# Fitting a minibinder to glycerol-3-phosphate cytidylyltransferase

The binder covers a surface made largely of loops, bordered by short stretches of helix and strand, where aromatic side chains and prolines mingle with arginines and exposed backbone. This surface belongs to glycerol-3-phosphate cytidylyltransferase from Roseobacteraceae, and the binder is an 81-residue miniprotein with three helices.

Target sequence: MPGVIKRPIQPSRSVLTYGRFDGFQTSHAKLLADLSSMGTEVIVGCATDAFCAQVGNRAATPFETRRAILESCRYVTRVIAWDSWDQRRTDIVNYNVSVLALRGGNPGMIEDLHDIVQVVNLPAGPIPHWNNTTLKSA

Starting binder: HEIVFTEESVEEMLRILADVDDEAAFELRGKMQSFLDEMRSLREKEGLSPGDPEYRRIQRERSRELLRFVEQFLEDRARNQ

Folding the sequences together gives this model.
């Protein structure tokens, strides 16, 4: 809407994170609260049921339910579907994202995104202990 | 010796990884599942047994690719403790 005189627009600072968010728990709420302190908006990319199945980690709760729960969280501004390994750059541009919060470090082979967004690495979970019989030579 | 993943070893790695529910683990699961899907397809759709030279050739190639992801995942995770 055009206007002759406008009040200054407050800068937005969107924080984007991705995850399954299956079985919403207080740890998820704490994560989202922490993200809300990094910006003015929190955008969550929530893995679809098909994407979870594709990676062998089927969600117990349907996507639509996980989305609705996230949208009910006071820290979350928007939920978008996460269904592709390559969508991060598109999402960052489309939603004018300022901060990409990665849990567990930087996955290998992911496109380097530091040219378009601030990347924040959140503390990683436990290190899996794969023994020698799992990683043995042929 | 070159590290080579088998269907069984990747299945075990995935079971151990199941207790780690963050974005990096989700992506590594995807790489591991792709490995399993391809090796299973070679057996089930192309009729190649694990002893067949063509199965072993593909297995070694995909193992080199998967190993880079596994190593980077462990390295990144150790760095972000």
């Amino acid at each position: 809407m055009p206007g002759v005189i406008k009040r200054p627009i407050q800068p937005s600072r969107s924080v984007l994170t991705y995850g399954r968010f299956d079985g919403f728990q207080t740890s998820h709420a704490k994560l989202l609260a922490d993200l809300s302190s990094m910006g003015t908006e929190v955008i969550v990319g929530c893995a679809t049921d098909a994407f979870c199945a594709q990676v062998g980690n089927r969600a117990a709760t349907p996507f639509e339910t996980r989305r609705a729960i996230l949208e009910s969280c006071r820290y979350v501004t928007r939920v978008i579907a996460w269904d592709s390994w390559d969508q991060r750059r598109t999402d960052i541009v489309n939603y004018n994202v300022s901060v990409l919060a990665l849990r567990g470090g930087n996955p290998g082979m992911i496109e380097d995104l530091h040219d378009i967004v601030q990347v924040v690495n959140l503390p990683a979970g436990p290190i899996p202990h794969w023994n020698n019989t799992t990683l043995k030579s042929a | 010796h070159e590290i080579v993943f088998t269907e069984e070893s990747v299945e075990e790695m995935l079971r151990i990884l199941a207790d780690v529910d963050d974005e990096a683990a989700f992506e590594l699961r995807g790489k591991m599942q792709s490995f399993l899907d391809e090796m299973r397809s070679l057996r089930e759709k192309e009729g190649l047994s694990p002893g067949d030279p063509e199965y072993r050739r593909i297995q070694r190639e995909r193992s080199r690719e998967l190993l880079r992801f596994v190593e980077q995942f462990l390295e990144d995770r150790a760095r972000n403790q």

All structures and outcomes here are computed, and none comes from an experiment. Each variant is built from, and compared with, the best design so far, called the parent sequence. Swaps always refer to the binder.

## 1. V4W

The binder's Val4, in the opening loop, makes a backbone hydrogen bond with target Lys136 and touches Ala138. For predicted binding, is V4W an upgrade or a downgrade?

Neither; it is a sideways move, and the parent sequence stays. Trp4 lies against target Ser137 and Ala138 but lacks the hydrogen bond. The target's tail probably offers a large ring little to bury itself in.

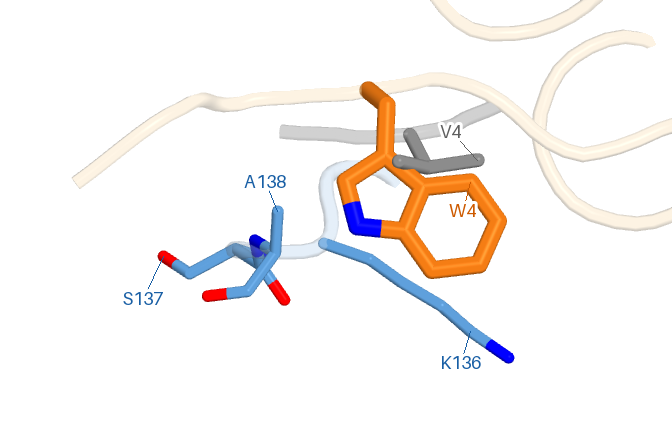
V4W beside target Lys136, Ser137 and Ala138, with the old side chain gray, the new one orange and target residues blue. Throughout, dashed lines are the polar contacts of just the one model drawn; a bond that most other predictions lack is treated as absent in the text.

## 2. R29Q

Arg29, in the binder's second helix, rests against target Asn57. What's the likely effect of R29Q?

Likely a large gain in binding, and the swap is carried forward. Gln29 hydrogen bonds to target Asn57 and also touches Val55. Elsewhere, the backbone of binder Ala18 bonds to Asn57, and binder Asp21 trades its salt bridge with target Arg20 for a hydrogen bond to His28. A shorter, neutral amide plausibly fits this loop better than a long, positive side chain.

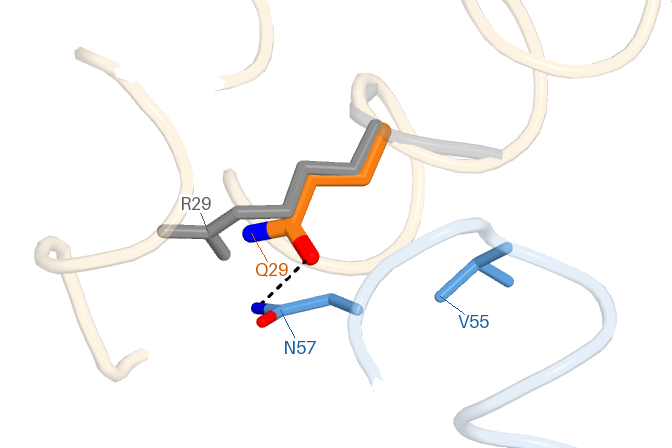
R29Q with target Val55 and Asn57.

## 3. I16F, D22P, Q29I and N80Q

Binder Ile16 touches target Trp130, Asp22 touches Arg103, Gln29 meets Val55 and Asn57, and Asn80 shares a backbone hydrogen bond with Ala124. Do I16F, D22P, Q29I and N80Q cost us any predicted binding?

Yes, a great deal. The variant has no reliable placement on the target, so its contacts cannot be read. Proline may disturb the entry to the second helix, and isoleucine cannot replace glutamine's side-chain hydrogen bonding, but no single swap can be blamed.

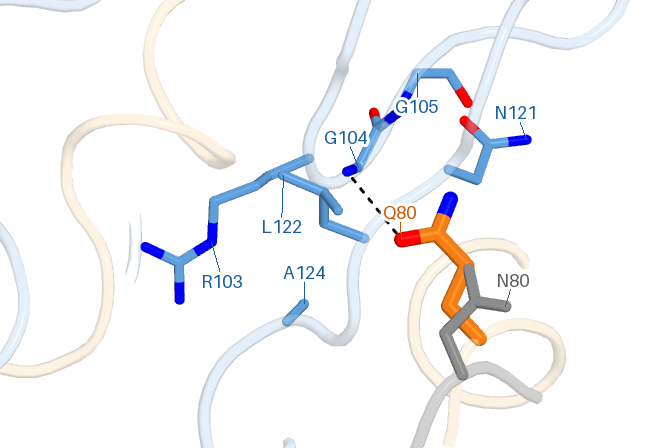
N80Q with target Arg103, Gly104, Gly105, Asn121, Leu122 and Ala124.

## 4. G30S

Gly30, in the binder's second helix, only grazes target Val55 and Trp85. Where does G30S land relative to the parent sequence?

Below it in predicted binding. Ser30 contacts both residues and hydrogen bonds to Trp85, while binder Gln29 loses touch with Val55. Even a small side chain may nudge the helix here, so an added hydrogen bond need not be a net gain.

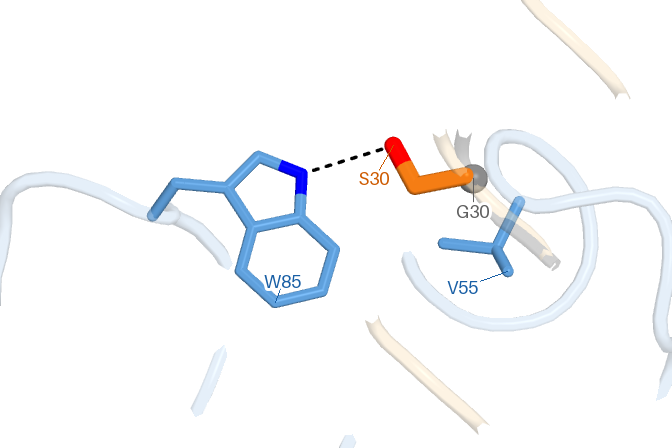
G30S with target Val55 and Trp85.

## 5. I16D, V20Y, F26M and L74Q

Binder Ile16 and Leu74 touch target Trp130, and Val20 brushes Pro126. Binder Phe26 sits among target Arg20, Ala47, Phe51, Cys52, Val55, Trp82 and Trp85. Do I16D, V20Y, F26M and L74Q make this a weaker binder?

Not weaker; it is predicted to be stronger, and all four swaps are kept. Asp16 hydrogen bonds to target Trp130. Tyr20 lies against Pro126 and Pro128 and bonds to the Pro126 backbone, a natural role for a ring bearing a hydroxyl. Met26 occupies much the same pocket, and Gln74 touches Ile127. Binder Asp21 also gains bonds to the backbone of target Arg20 and Phe21, and contact with Arg103. The credit belongs to the group.

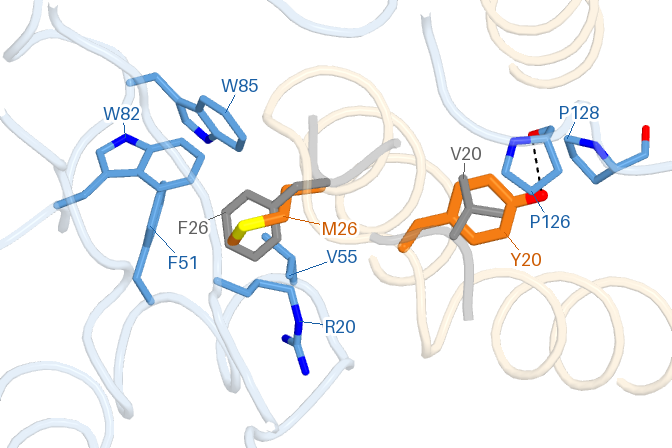
F26M and V20Y with target Arg20, Phe51, Val55, Trp82, Trp85, Pro126 and Pro128.

## 6. G30S

In the current parent sequence, Gly30 just skims target Val55. Is G30S an upgrade or a downgrade in this setting?

Neither, by prediction, and glycine stays. Ser30 touches target Val55 and Trp85, this time without the hydrogen bond. The effect of serine seems to depend on its surroundings, but it helps in neither background.

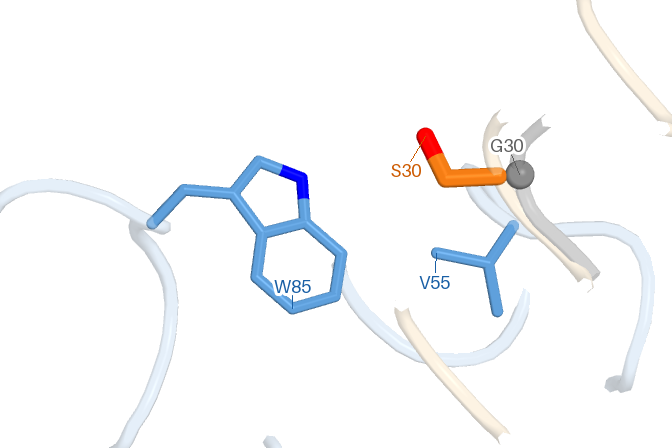
G30S with target Val55 and Trp85.

## 7. V4I

Binder Val4 now touches only target Ala138. What's the likely effect of V4I?

Likely no real change in binding, so valine remains. Ile4 makes only glancing contact with target Lys136. Since tryptophan also makes little difference, this position probably carries little of the interface.

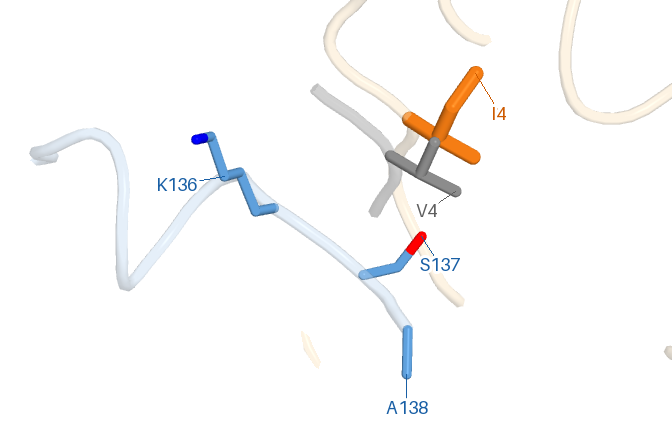
V4I with target Lys136, Ser137 and Ala138.

## 8. Q29L, Q33N, Q59I and Q81S

Binder Gln29 touches target Val55 and Asn57, and Gln33 touches Val55 and Gly56. Gln59 has no lasting partner, while Gln81 bonds to the backbone of target Gly125 and touches Ile127. Do Q29L, Q33N, Q59I and Q81S cost us anything?

Yes, predicted binding is lost. Leu29 keeps only Asn57, Asn33 bonds to the backbone of Val55 and Gly56, and Ile59 remains unengaged. Ser81 merely brushes target Pro123, perhaps too short to replace glutamine. The lost contacts may outweigh the new bonds, though the swaps cannot be separated.

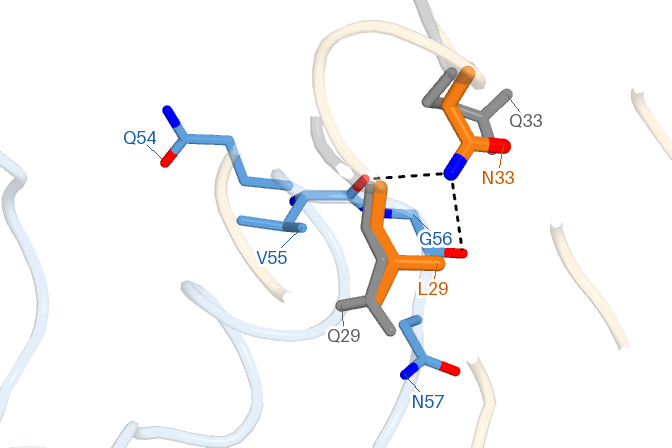
Q33N and Q29L with target Gln54, Val55, Gly56 and Asn57.

## 9. F5E and L14N

Binder Phe5 leans on target Leu135, and Leu14, in the first helix, grazes Val55. Where does the variant with F5E and L14N land?

Below the parent sequence, as modelled. Glu5 hardly reaches target Thr134, and Asn14 has no regular partner. Binder Ile3 also leaves Leu135. A carboxylate is a poor companion for leucine, which may explain why the opening loop shifts, although losing Leu14 could also unsettle the binder's own fold.

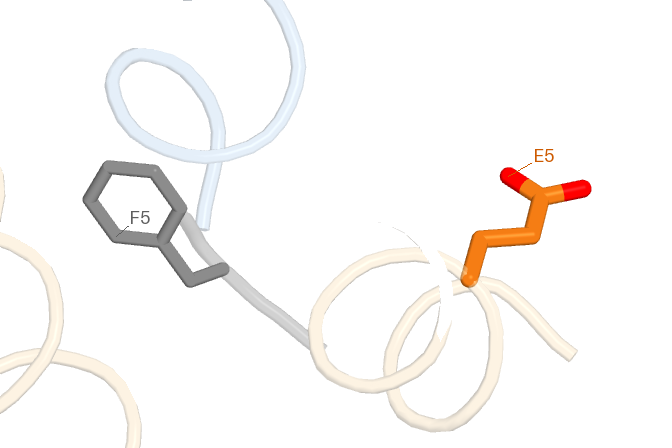
F5E, with the old binder laid onto the new pose and no target residue close enough to draw.

## 10. D16I and A78Y

Binder Asp16 touches and hydrogen bonds to target Trp130, while Ala78, in the third helix, brushes Ile127. Do D16I and A78Y make this a weaker binder?

Yes, a much weaker one is predicted. Ile16 still touches Trp130 but cannot make the side-chain bond. Tyr78 meets Ile127, and binder Gln74 loses that contact. The missing bond, crowding by the new ring, or both could be responsible.

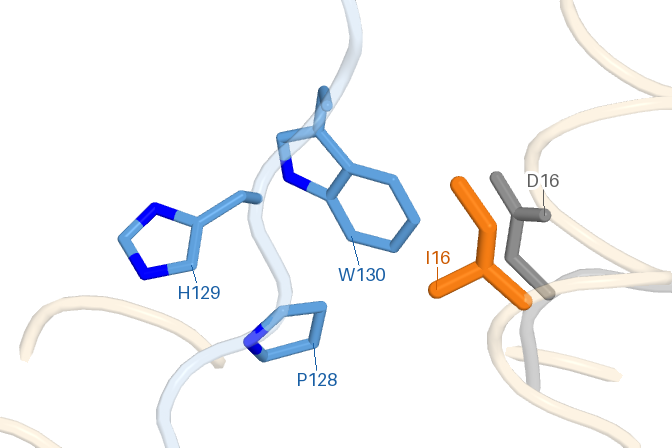
D16I with target Pro128, His129 and Trp130.

## 11. D22A

Binder Asp22 sits just before the second helix, against target Arg103. For predicted binding, is D22A an upgrade or a downgrade?

A large downgrade, with no dependable bound arrangement. This swap comes alone, so it points directly to Asp22. Its negative charge may complement Arg103, and aspartate is also well shaped to cap the start of a helix. Alanine can do neither.

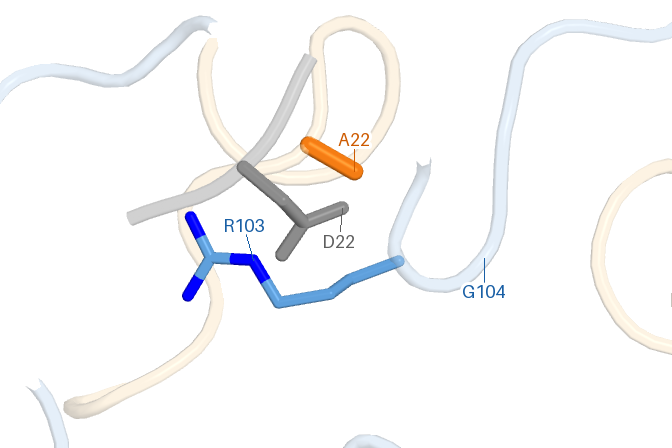
D22A with target Arg103 and Gly104.

## 12. R77D

Arg77, in the binder's third helix, lies against target Ala124 and Gly125 and bonds to the backbone of Gly125 and Pro126. What's the likely effect of R77D?

Likely a large loss in binding. Asp77 touches only target Ile127, and binder Asn80 and Gln81 lose their bonds to the same loop. Arginine can reach backbone carbonyls and donate hydrogen bonds to them, whereas aspartate is short and an acceptor. Arg77 therefore appears to anchor this end of the helix.

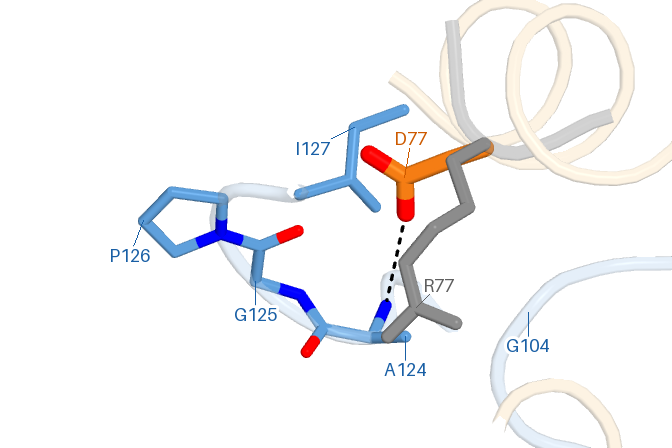
R77D with target Gly104, Ala124, Gly125, Pro126 and Ile127.

## 13. I3V and E27Y

Binder Ile3 touches target Leu135, and Glu27, in the second helix, touches Trp85. Do I3V and E27Y cost us anything?

No, the variant gains predicted binding and becomes the parent sequence. Val3 keeps the Leu135 contact, while Tyr27 spreads across target Trp85, Pro107 and Gly108. An aromatic ring suits such a tryptophan and proline surface, making E27Y the likelier contributor, though neither swap is tested alone.

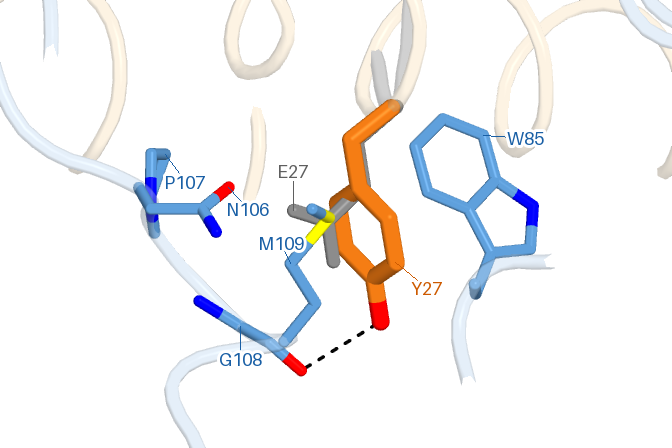
E27Y with target Trp85, Asn106, Pro107, Gly108 and Met109.

## 14. Y20I and Q29E

Binder Tyr20 covers target Pro126 and Pro128 and bonds to the Pro126 backbone, while Gln29 touches Val55 and Asn57. Where does the variant with Y20I and Q29E land?

Far below the parent sequence in predicted binding. Ile20 retains only Pro128. Glu29 forms a salt bridge with target Arg20 and a hydrogen bond to Asn57, but leaves Val55. Binder Ala18 loses its bond to Asn57, and Asp21 loses its backbone pairing with Arg20. The new salt bridge apparently cannot offset these losses, to which either swap may contribute.

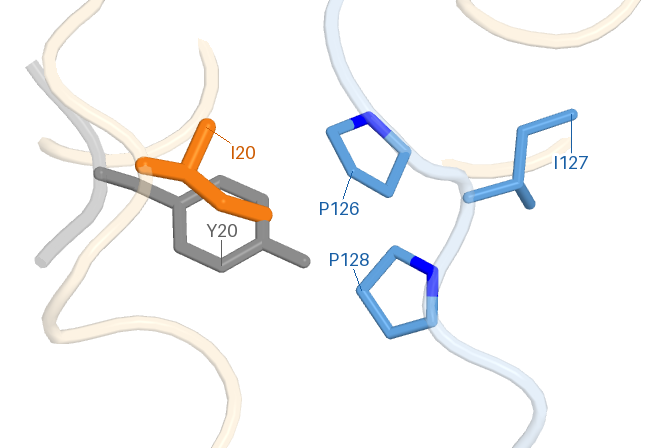
Y20I with target Pro126, Ile127 and Pro128.

## 15. V3I, D21H, D22E and A24T

Binder Val3 touches target Leu135, Asp22 touches Arg103, and Ala24 skims Gly105 and Pro107. Binder Asp21 bonds to target His28 and the backbone of Arg20 and Phe21, and forms a salt bridge with Arg103. Do V3I, D21H, D22E and A24T make this a weaker binder?

Yes, far weaker by prediction. His21 still bonds to target Arg20 but gives up Phe21, His28 and Arg103. Ile3 and Glu22 keep their predecessors' partners, and Thr24 bonds to the Arg103 backbone and touches Gly105. Losing the small carboxylate at binder position 21 is a plausible cause, but it is not isolated.

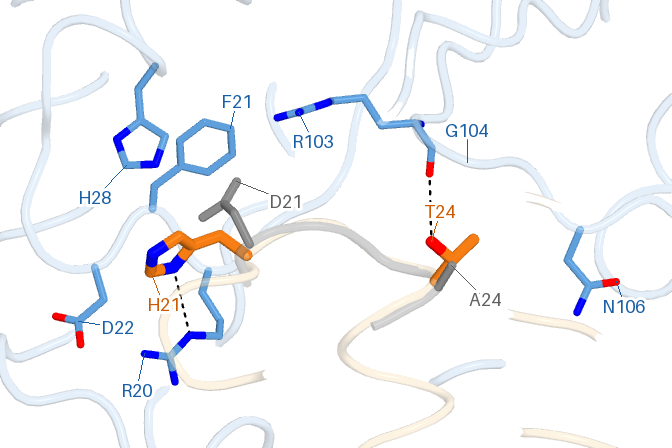
D21H and A24T with target Arg20, Phe21, Asp22, His28, Arg103, Gly104 and Asn106.

## 16. F5Y, D22E, E23M and L28F

Binder Phe5 touches target Leu135, Asp22 touches Arg103, and Leu28 touches Trp130. Binder Glu23 lies against target Tyr18 and Trp82 and forms a salt bridge with Arg88. For predicted binding, are F5Y, D22E, E23M and L28F an upgrade or a downgrade?

A large downgrade, leaving no trustworthy pose to inspect. Methionine cannot keep the salt bridge, and glutamate is generally a poorer helix cap than aspartate. Every variant that replaces binder Asp22 fares far worse, although the other swaps could contribute here.

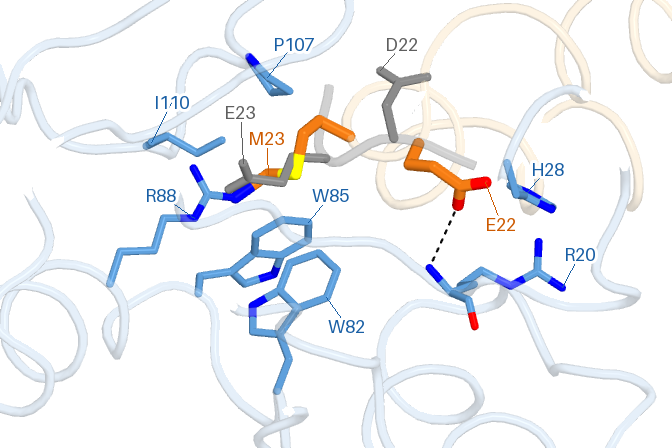
E23M and D22E with target Arg20, His28, Trp82, Trp85, Arg88, Pro107 and Ile110.

## The resulting design

The best design is variant 13, which carries I3V, I16D, V20Y, F26M, E27Y, R29Q and L74Q. It is predicted to bind far better than the starting binder, and its interface is modelled with confidence.

Final binder: HEVVFTEESVEEMLRDLADYDDEAAMYLQGKMQSFLDEMRSLREKEGLSPGDPEYRRIQRERSRELLRFVEQFQEDRARNQ

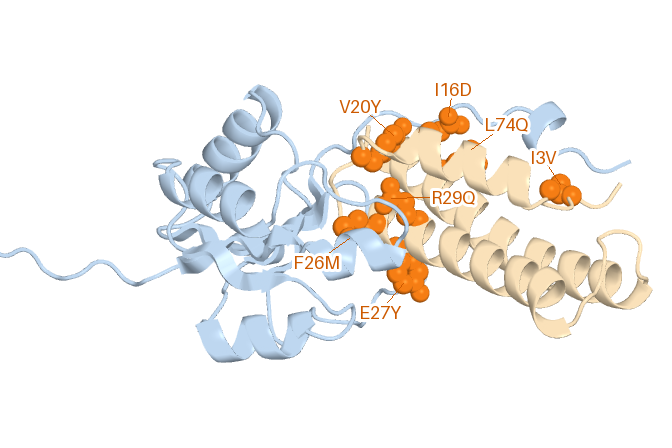
The whole final complex, with the target pale blue, the binder pale orange and side chains that differ from the start as orange spheres.

## What this target wants from a binder

The predictions favor an acidic entry to the binder's second helix, with Asp21 and Asp22 beside target Arg103 and Glu23 paired with Arg88. Single swaps give the clearest support to binder Asp22, to neutral Gln29 beside target Val55 and Asn57, and to Arg77 bonding to the backbone of target Gly125 and Pro126.

Grouped swaps suggest binder tyrosines at 20 and 27 against the target's prolines and Trp85, Met26 in the aromatic pocket, and Asp16 bonding to target Trp130. The final model also surrounds Trp130 with the binder's nonpolar Met13, Leu17, Leu28, Met32 and Val70, and sets Val3 and Phe5 against target Leu135.

The predictions argue against replacing binder Asp22 or making position 77 acidic, and more tentatively against histidine at 21, a charge at 5, or replacing Gln29. Larger residues at 4 and serine at 30 bring no predicted benefit. New hydrogen bonds and salt bridges appear in several poorer variants, so judge each against the contacts it displaces.